User: What surface does this minibinder cover on the RloB domain-containing protein from Ligilactobacillus?

Target: MSRRKSKKKSNPPQIHVYCEGESEKIYLETLRNLIGIKNRHKLVVNSERKQGIDLYNYVRNKYKRHDFEYSPVDIIIVVDKDDTAIDELEKLKNKCLESDYLLIYSNTCFELWLLLHFEKVTFFTTRENLKYRLSNLLGRNYKKTDKRFFEQVVMNYDVALSNAAKMKSGIPDFEKNPYTNMFELLSKYFNMN

Starting binder, 91 residues: MSLAEQAEALMEKNFKDFPEAKKAMKDFQKAGMEDPNPDEMSPETLKAFKKLLKAKMKALKELAGSPEKLSKFRANFNEAYSVAVKAIDSQ

A model of the two together, with the target as the first chain:
């Protein structure tokens, strides 16, 4: 493969996303591959198996060290609320603001965003009832790493955007269930028609 | 009637006014059923999938002024798509 353009030496600007789990990573990578990223930026998604403030601290320390070759233009932190105390979520939000990181979170968890691809959600969510609803809708068990499942989900990303539009209520309310701001990540960085 | 035949019947019924979406879904089903990889779409299947998504979004844009027609199109799309995916998965 020696068809490189000899005059083009720069790498595209990179956007780095750090997620708690594999489901978020697989979803975002599937969507990126399907519809692409705005302005020919490169989206890099990392699953670190760290939660909340620990994920933030890991990411912050990574970029303070001078041991990586490329600085991203934006950094995004994606977390679940689960049982995290509200004051810990407020600390996380403030630290993300101080570092100019975009905070994306879902109450109760990321599976809310997945379910929004198929229906409106007006009930109080738990991880268990979200997984149950997803399995019923698909006619098969929901699995966090099933790439075929995520391909089916992303066919309906327009439905998810429409259903999430009613969740905006101004200042983030960490007590609000259901809530997700995943649409901010998509709207800001993905080619949305 | 096979799942593939059921999906095609739904495509004919559900996409009378949307020939681009009908063709794209038929092409996606065909590519998927010929795809030997159960874990990831082949390049050919992925290309057909992207065309199907684009055709869906084009139809939704045309229907944006009519919430009733938009909701009906989404239901019709999901019905045919679900059976097409089942046909692909039953290979």
């Amino acid at each position: 493969m020696s068809r490189r353009k000899s005059k083009k030496k720069s790498n595209p600007p990179q956007i780095h996303v750090y997620c708690e789990g594999e489901s978020e990573k697989i979803y975002l990578e599937t969507l990126r591959n399907l519809i692409g990223i705005k302005n020919r930026h490169k989206l890099v998604v990392n699953s670190e198996r760290k939660q909340g403030i620990d994920l933030y601290n890991y990411v912050r320390n990574k970029y303070k060290r001078h041991d990586f070759e490329y600085s991203p233009v934006d950094i995004i932190i994606v977390v679940d609320k689960d049982d995290t105390a509200i004051d810990e979520l407020e600390k996380l939000k403030n630290k993300c603001l101080e570092s100019d990181y975009l905070l994306i979170y879902s109450n109760t968890c990321f599976e809310l965003w997945l379910l929004l691809h198929f229906e409106k959600v007006t009930f109080f969510t738990t991880r268990e009832n979200l997984k149950y609803r997803l399995s019923n809708l698909l006619g098969r068990n929901y699995k966090k790493t099933d790439k075929r499942f995520f391909e089916q989900v992303v066919m309906n990303y327009d439905v998810a955007l429409s259903n999430a539009a009613k969740m905006k209520s101004g200042i983030p309310d960490f007590e609000k269930n259901p809530y997700t701001n995943m649409f901010e990540l998509l709207s800001k960085y993905f080619n949305m028609n | 009637m096979s799942l593939a035949e059921q999906a095609e019947a739904l495509m004919e019924k559900n996409f009378k006014d949307f020939p681009e979406a009908k063709k794209a879904m038929k092409d996606f089903q065909k590519a998927g059923m010929e795809d030997p990889n159960p874990d990831e779409m082949s390049p050919e299947t992925l290309k057909a999938f992207k065309k199907l998504l684009k055709a869906k979004m084009k139809a939704l844009k045309e229907l944006a002024g009519s919430p009733e027609k938009l909701s009906k199109f989404r239901a019709n799309f999901n019905e045919a798509y679900s059976v097409a995916v089942k046909a692909i998965d039953s290979q």

Expert: It covers a largely helical surface where the target's nonpolar L34, V154 and M155 lie among charged and polar residues such as R148, E151, N156 and D158. The binder meets it with helices 3 and 4 and a loop. All structures and outcomes here are computed, so the rankings reflect predictions rather than binding measurements.

User: How does S71E, in binder helix 4, fare?

Expert: S71E scores above the start and becomes the parent, the design on which further edits build. Serine has no stable target contact, and glutamate only grazes target S162. That slight contact does not explain the gain.

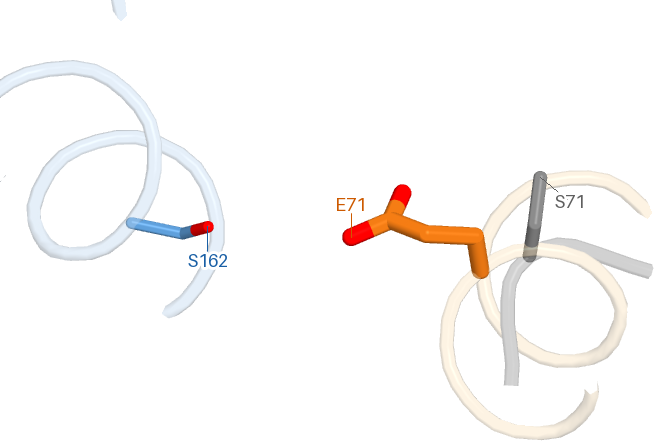
S71E beside target S162, with the old side chain gray, the new one orange and the target residue blue. Only one of the repeated predictions is pictured each time, with dashes for its possible hydrogen bonds; the description keeps to bonds found in a majority of the models.

User: What about Y81K, in the same helix?

Expert: Predicted affinity is far lower, so Y81 stays. The tyrosine rests against target M155, whereas the lysine variant cannot be placed reliably on the target. A flexible, charged chain is probably a poor substitute for a ring against methionine.

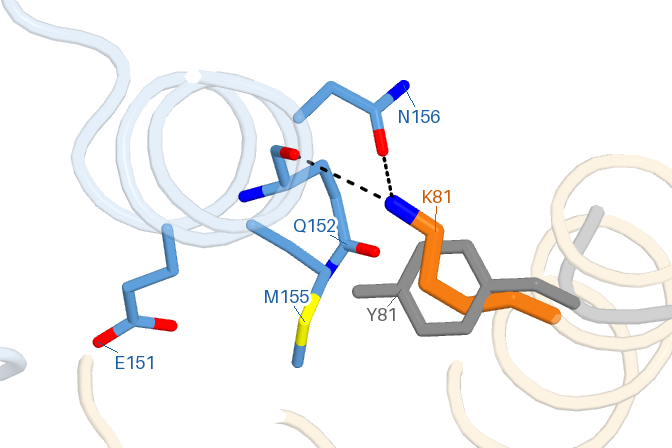
Y81K with target E151, Q152, M155 and N156.

User: And D39W, in the binder's loop?

Expert: It scores level with the parent and is not kept. Aspartate skims target K147 and R148, while tryptophan forms a backbone-to-backbone hydrogen bond with R148. Neighboring binder P38 loses its own backbone bond to R148, so the loop may simply be trading contacts.

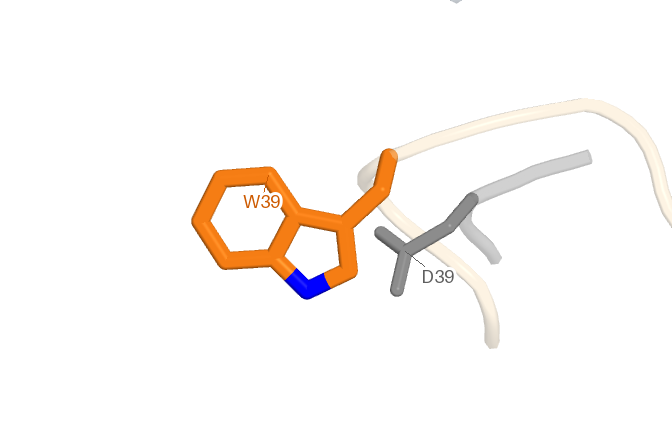
D39W, with no target residue near enough to draw.

User: What does A21L do in binder helix 2?

Expert: Predicted affinity is essentially unchanged, and A21 remains. Neither side chain keeps contact with the target, which likely leaves the extra nonpolar bulk little to contribute.

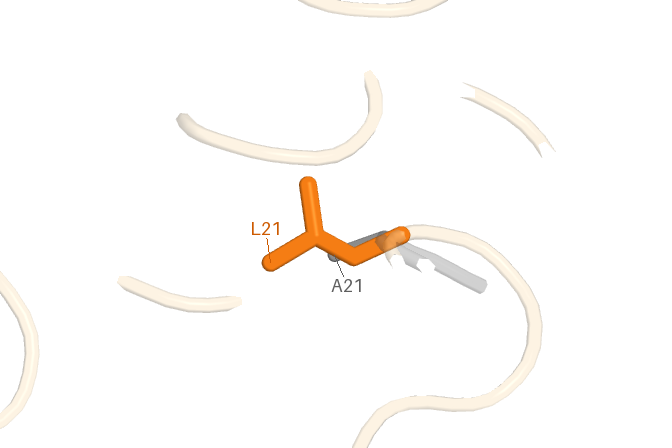
A21L, with no target residue within drawing range.

User: How does K56V in binder helix 3 compare?

Expert: The calculation strongly disfavors it, and the parent stands. Lysine hydrogen-bonds to target N156 and the backbone of M155, and forms a salt bridge with D158. With valine, no dependable binding position emerges, plausibly because its short, nonpolar side chain can make none of those bonds.

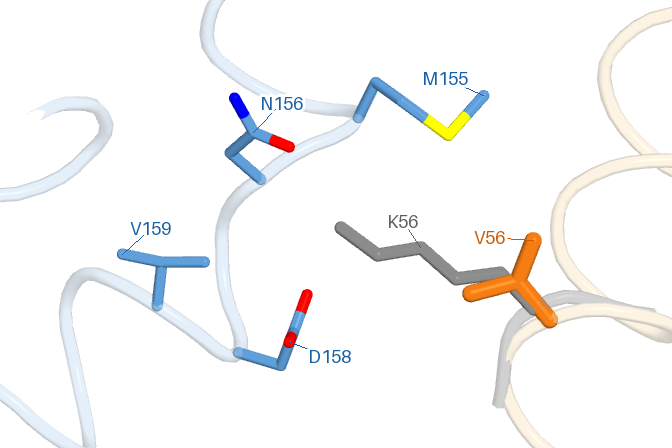
K56V laid onto the parent's pose, with target M155, N156, D158 and V159.

User: What happens with L52M/L60N/R74Q, across helices 3 and 4?

Expert: Predicted affinity is higher, and all three edits enter the parent. Binder M52 lies against target M155, as leucine did. N60 hydrogen-bonds to target D158, where leucine only packed, and Q74 gives up arginine's salt bridge with D158 while resting on V159. Elsewhere, binder N78 gains a hydrogen bond to target N156, though Y81 leaves target M155. An amide may suit the charged D158 better than leucine does, but this round cannot credit any single edit.

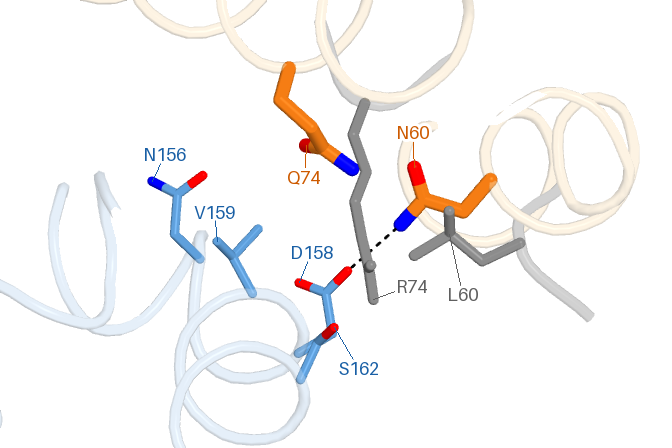
R74Q and L60N with target N156, D158, V159 and S162.

User: And S82N, in helix 4?

Expert: It scores below the parent, so serine stays. Both residues hydrogen-bond to target Q152, leaving the drop unexplained by the contacts.

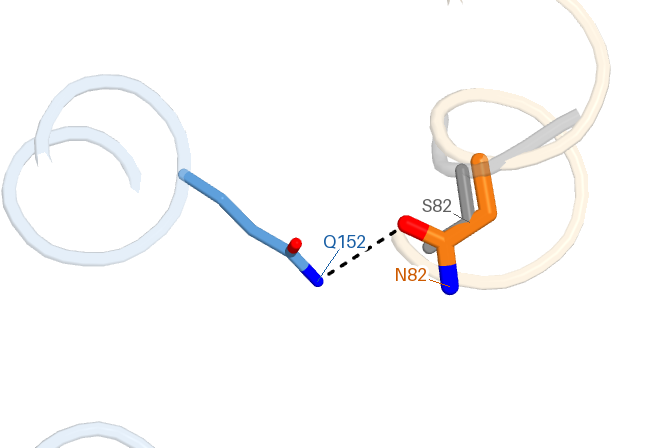
S82N beside target Q152.

User: Where does M41F/F49L/Y81F rank?

Expert: Far below the parent, and the set is dropped. In the loop, F41 keeps methionine's contact with target E151 and adds R148. In helix 3, L49 retains target M155 but loses L34 and E151. In helix 4, F81 touches target M155 as well as Q152. The binder also shifts. Leucine may be too small to span the patch that the ring covered, although the edits are not tested separately.

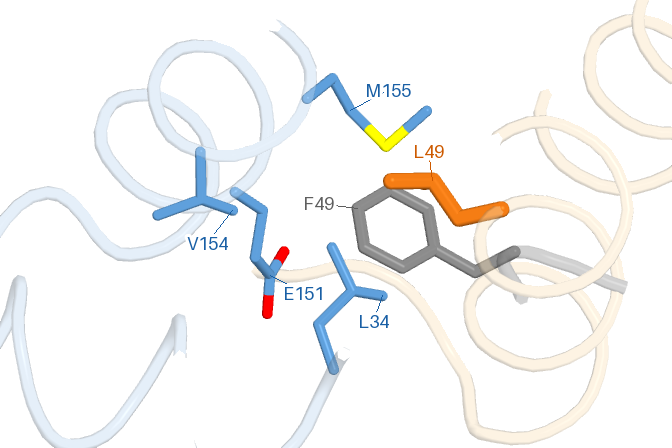
F49L with target L34, E151, V154 and M155.

User: What comes of M57K/N78R/Y81F?

Expert: Predicted affinity is much lower, so none carries forward. In helix 3, methionine lies against target Y157 and D158, but lysine keeps only Y157. Binder R78 rests on target F118 and N156, without asparagine's hydrogen bond to N156, and F81 again adds target M155. The lost packing and hydrogen bond could be responsible. So could removing the tyrosine hydroxyl, a change shared with the previous round.

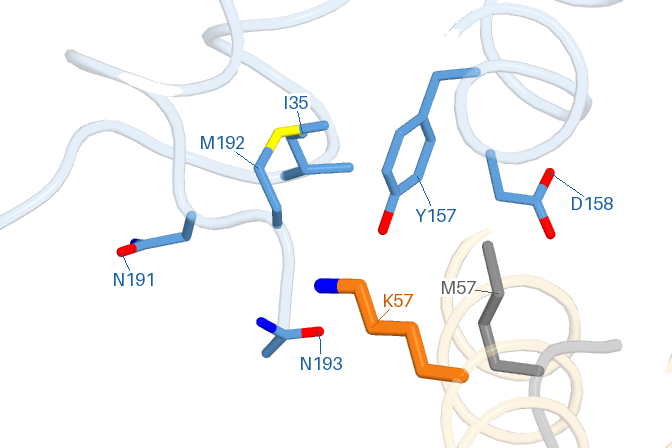
M57K with nearby target residues, including I35, Y157 and D158.

User: How about F49W/L53Y/V85W?

Expert: The calculation has no real preference, and the parent is retained. Binder W49 keeps phenylalanine's contacts and adds target V154. Also in helix 3, Y53 holds target L34 and M155 while exchanging Y157 for I35. In helix 4, W85 meets target E151 and Q152 instead of R148. These larger rings seem to fit together without a net benefit.

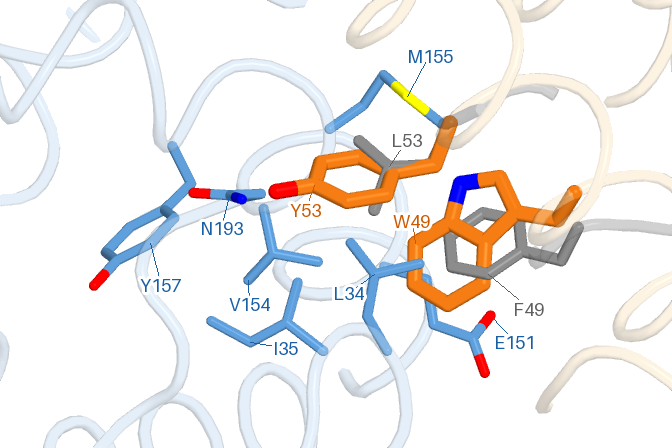
L53Y and F49W with target residues including L34, I35, V154 and M155.

User: What is the result for D89N, near the end of helix 4?

Expert: D89N is favored by the calculation and joins the parent. Aspartate's salt bridge with target R148 gives way to hydrogen bonds with Q152 and the backbone of L138, plus packing against R140. The binder shifts, and its loop residue D35 now pairs with target R148. Unlike aspartate, the asparagine side chain can donate hydrogen bonds, which may support this arrangement.

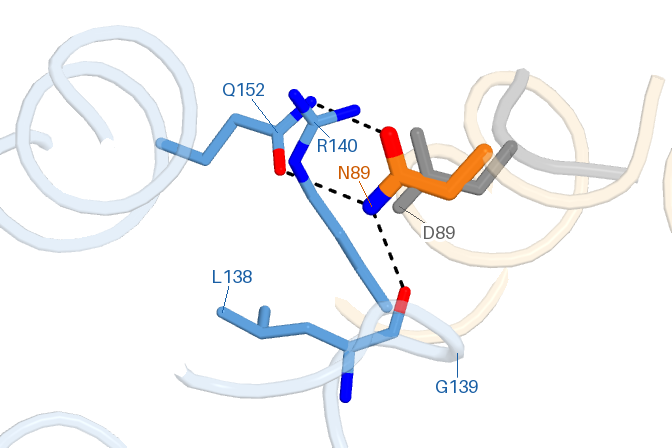
D89N with target L138, G139, R140 and Q152, the old binder laid onto the new pose.

User: And K86Y, a turn away?

Expert: It scores about even with the parent, so K86 remains. Lysine hydrogen-bonds to the backbone of target N136 and lies along L137 and L138. Tyrosine rests on N136, L138 and G139, perhaps making up for the missing bond through packing.

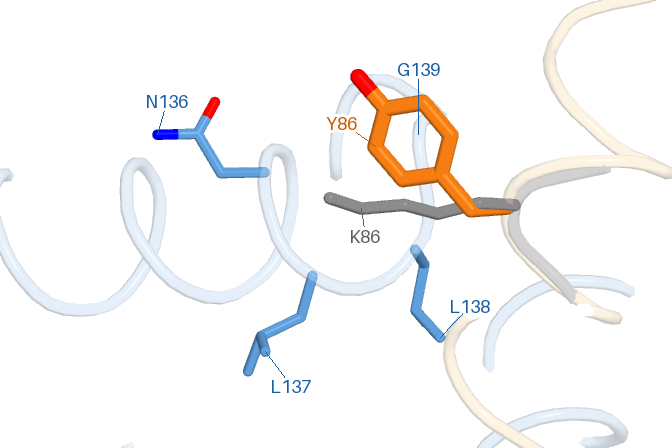
K86Y with target N136, L137, L138 and G139.

User: What does E40Q do in the loop?

Expert: Predicted affinity hardly moves, and the edit is left out. Both residues touch target K147. Glutamine removes a negative charge near target E151, but the backbone hydrogen bond to R148 also disappears. The two effects may cancel.

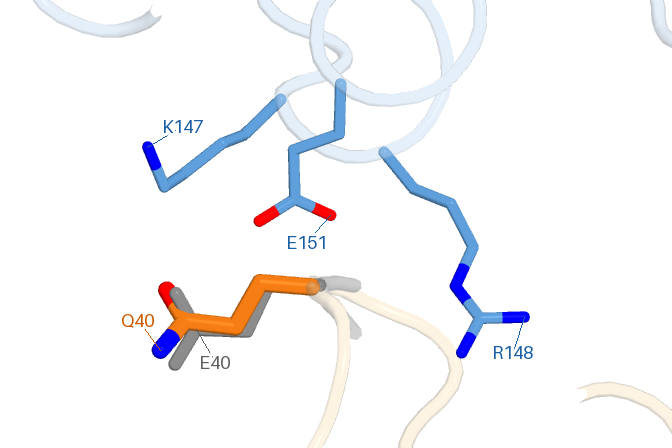
E40Q with target K147, R148 and E151.

User: How does F49D/K56R/E71G fare?

Expert: It scores far below the parent and is discarded. The variant has no reliable placement, so any explanation rests on the parent's contacts. Aspartate would put a charge where binder F49 meets nonpolar side chains and the target's acidic E151. Arginine keeps K56's charge but may not fit its bonding geometry. Glycine can weaken a helix, and it removes the salt bridges that E71 now makes with target K120 and K166. Each edit's share is unknown.

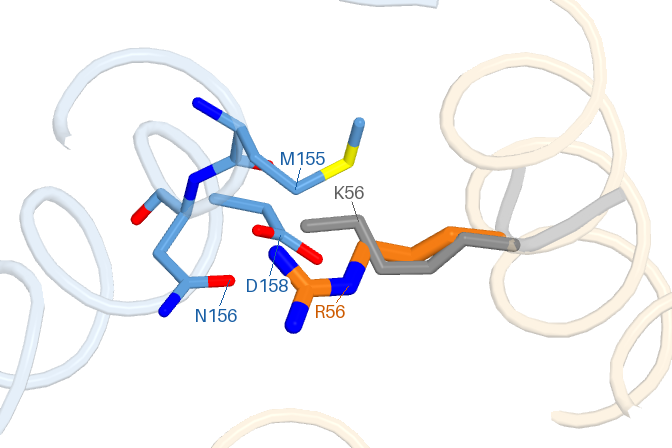
K56R laid onto the parent's pose, with target M155, N156 and D158.

User: And K50H/K56L/M57I, all in helix 3?

Expert: This set is heavily disfavored by the calculation, so the parent holds. In the parent, K50 only brushes target L34, K56 bonds to target M155, N156 and D158, and M57 rests on target Y157 and D158. The variant's position is too uncertain to assign contacts. Losing K56's polar bonds is a likely cause, given K56V, though the other edits may contribute.

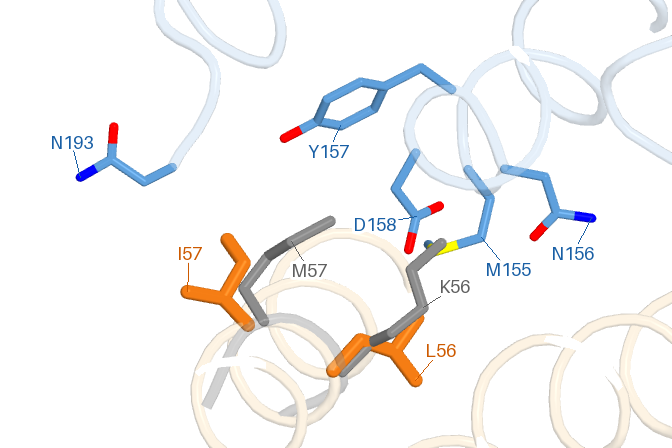
K56L and M57I laid onto the parent's pose, with target M155, N156, Y157, D158 and N193.

User: Which design ranks highest overall?

Expert: The one carrying L52M/L60N/S71E/R74Q/D89N. It scores far above the start, and its interface is predicted with confidence.

Its sequence: MSLAEQAEALMEKNFKDFPEAKKAMKDFQKAGMEDPNPDEMSPETLKAFKKMLKAKMKANKELAGSPEKLEKFQANFNEAYSVAVKAINSQ

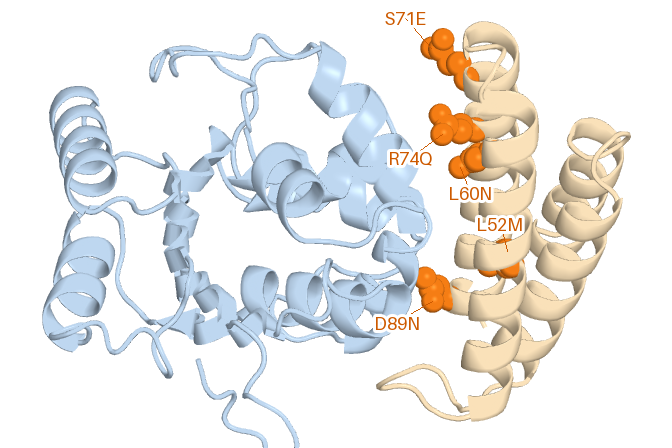
The whole final complex, with the target pale blue, the binder pale orange and side chains that differ from the start as orange spheres.

User: What does this target want from a binder?

Expert: The predictions favor nonpolar cover around target M155, supplied by binder F49, M52, L53, F77 and Y81, with F49 and L53 also reaching target L34. Beside that patch, they favor lysine at binder position 56, bonding to the target's M155 backbone, N156 and D158.

Around this center, the best-scoring design uses amides: N60 and Q74 against target D158, N78 against N156, and N89 against Q152 and the L138 backbone. Its acidic residues face positive target charges, E71 at K120 and K166, and D35 at R148.

The predictions argue against valine at binder position 56, lysine at 81 and, less strongly, asparagine at 82. Combinations that remove the ring at 49, replace M57 or include Y81F also score poorly, though those edits are never isolated. Larger aromatic side chains at 39 or 86, or at 49, 53 and 85 together, are tolerated but bring no predicted gain.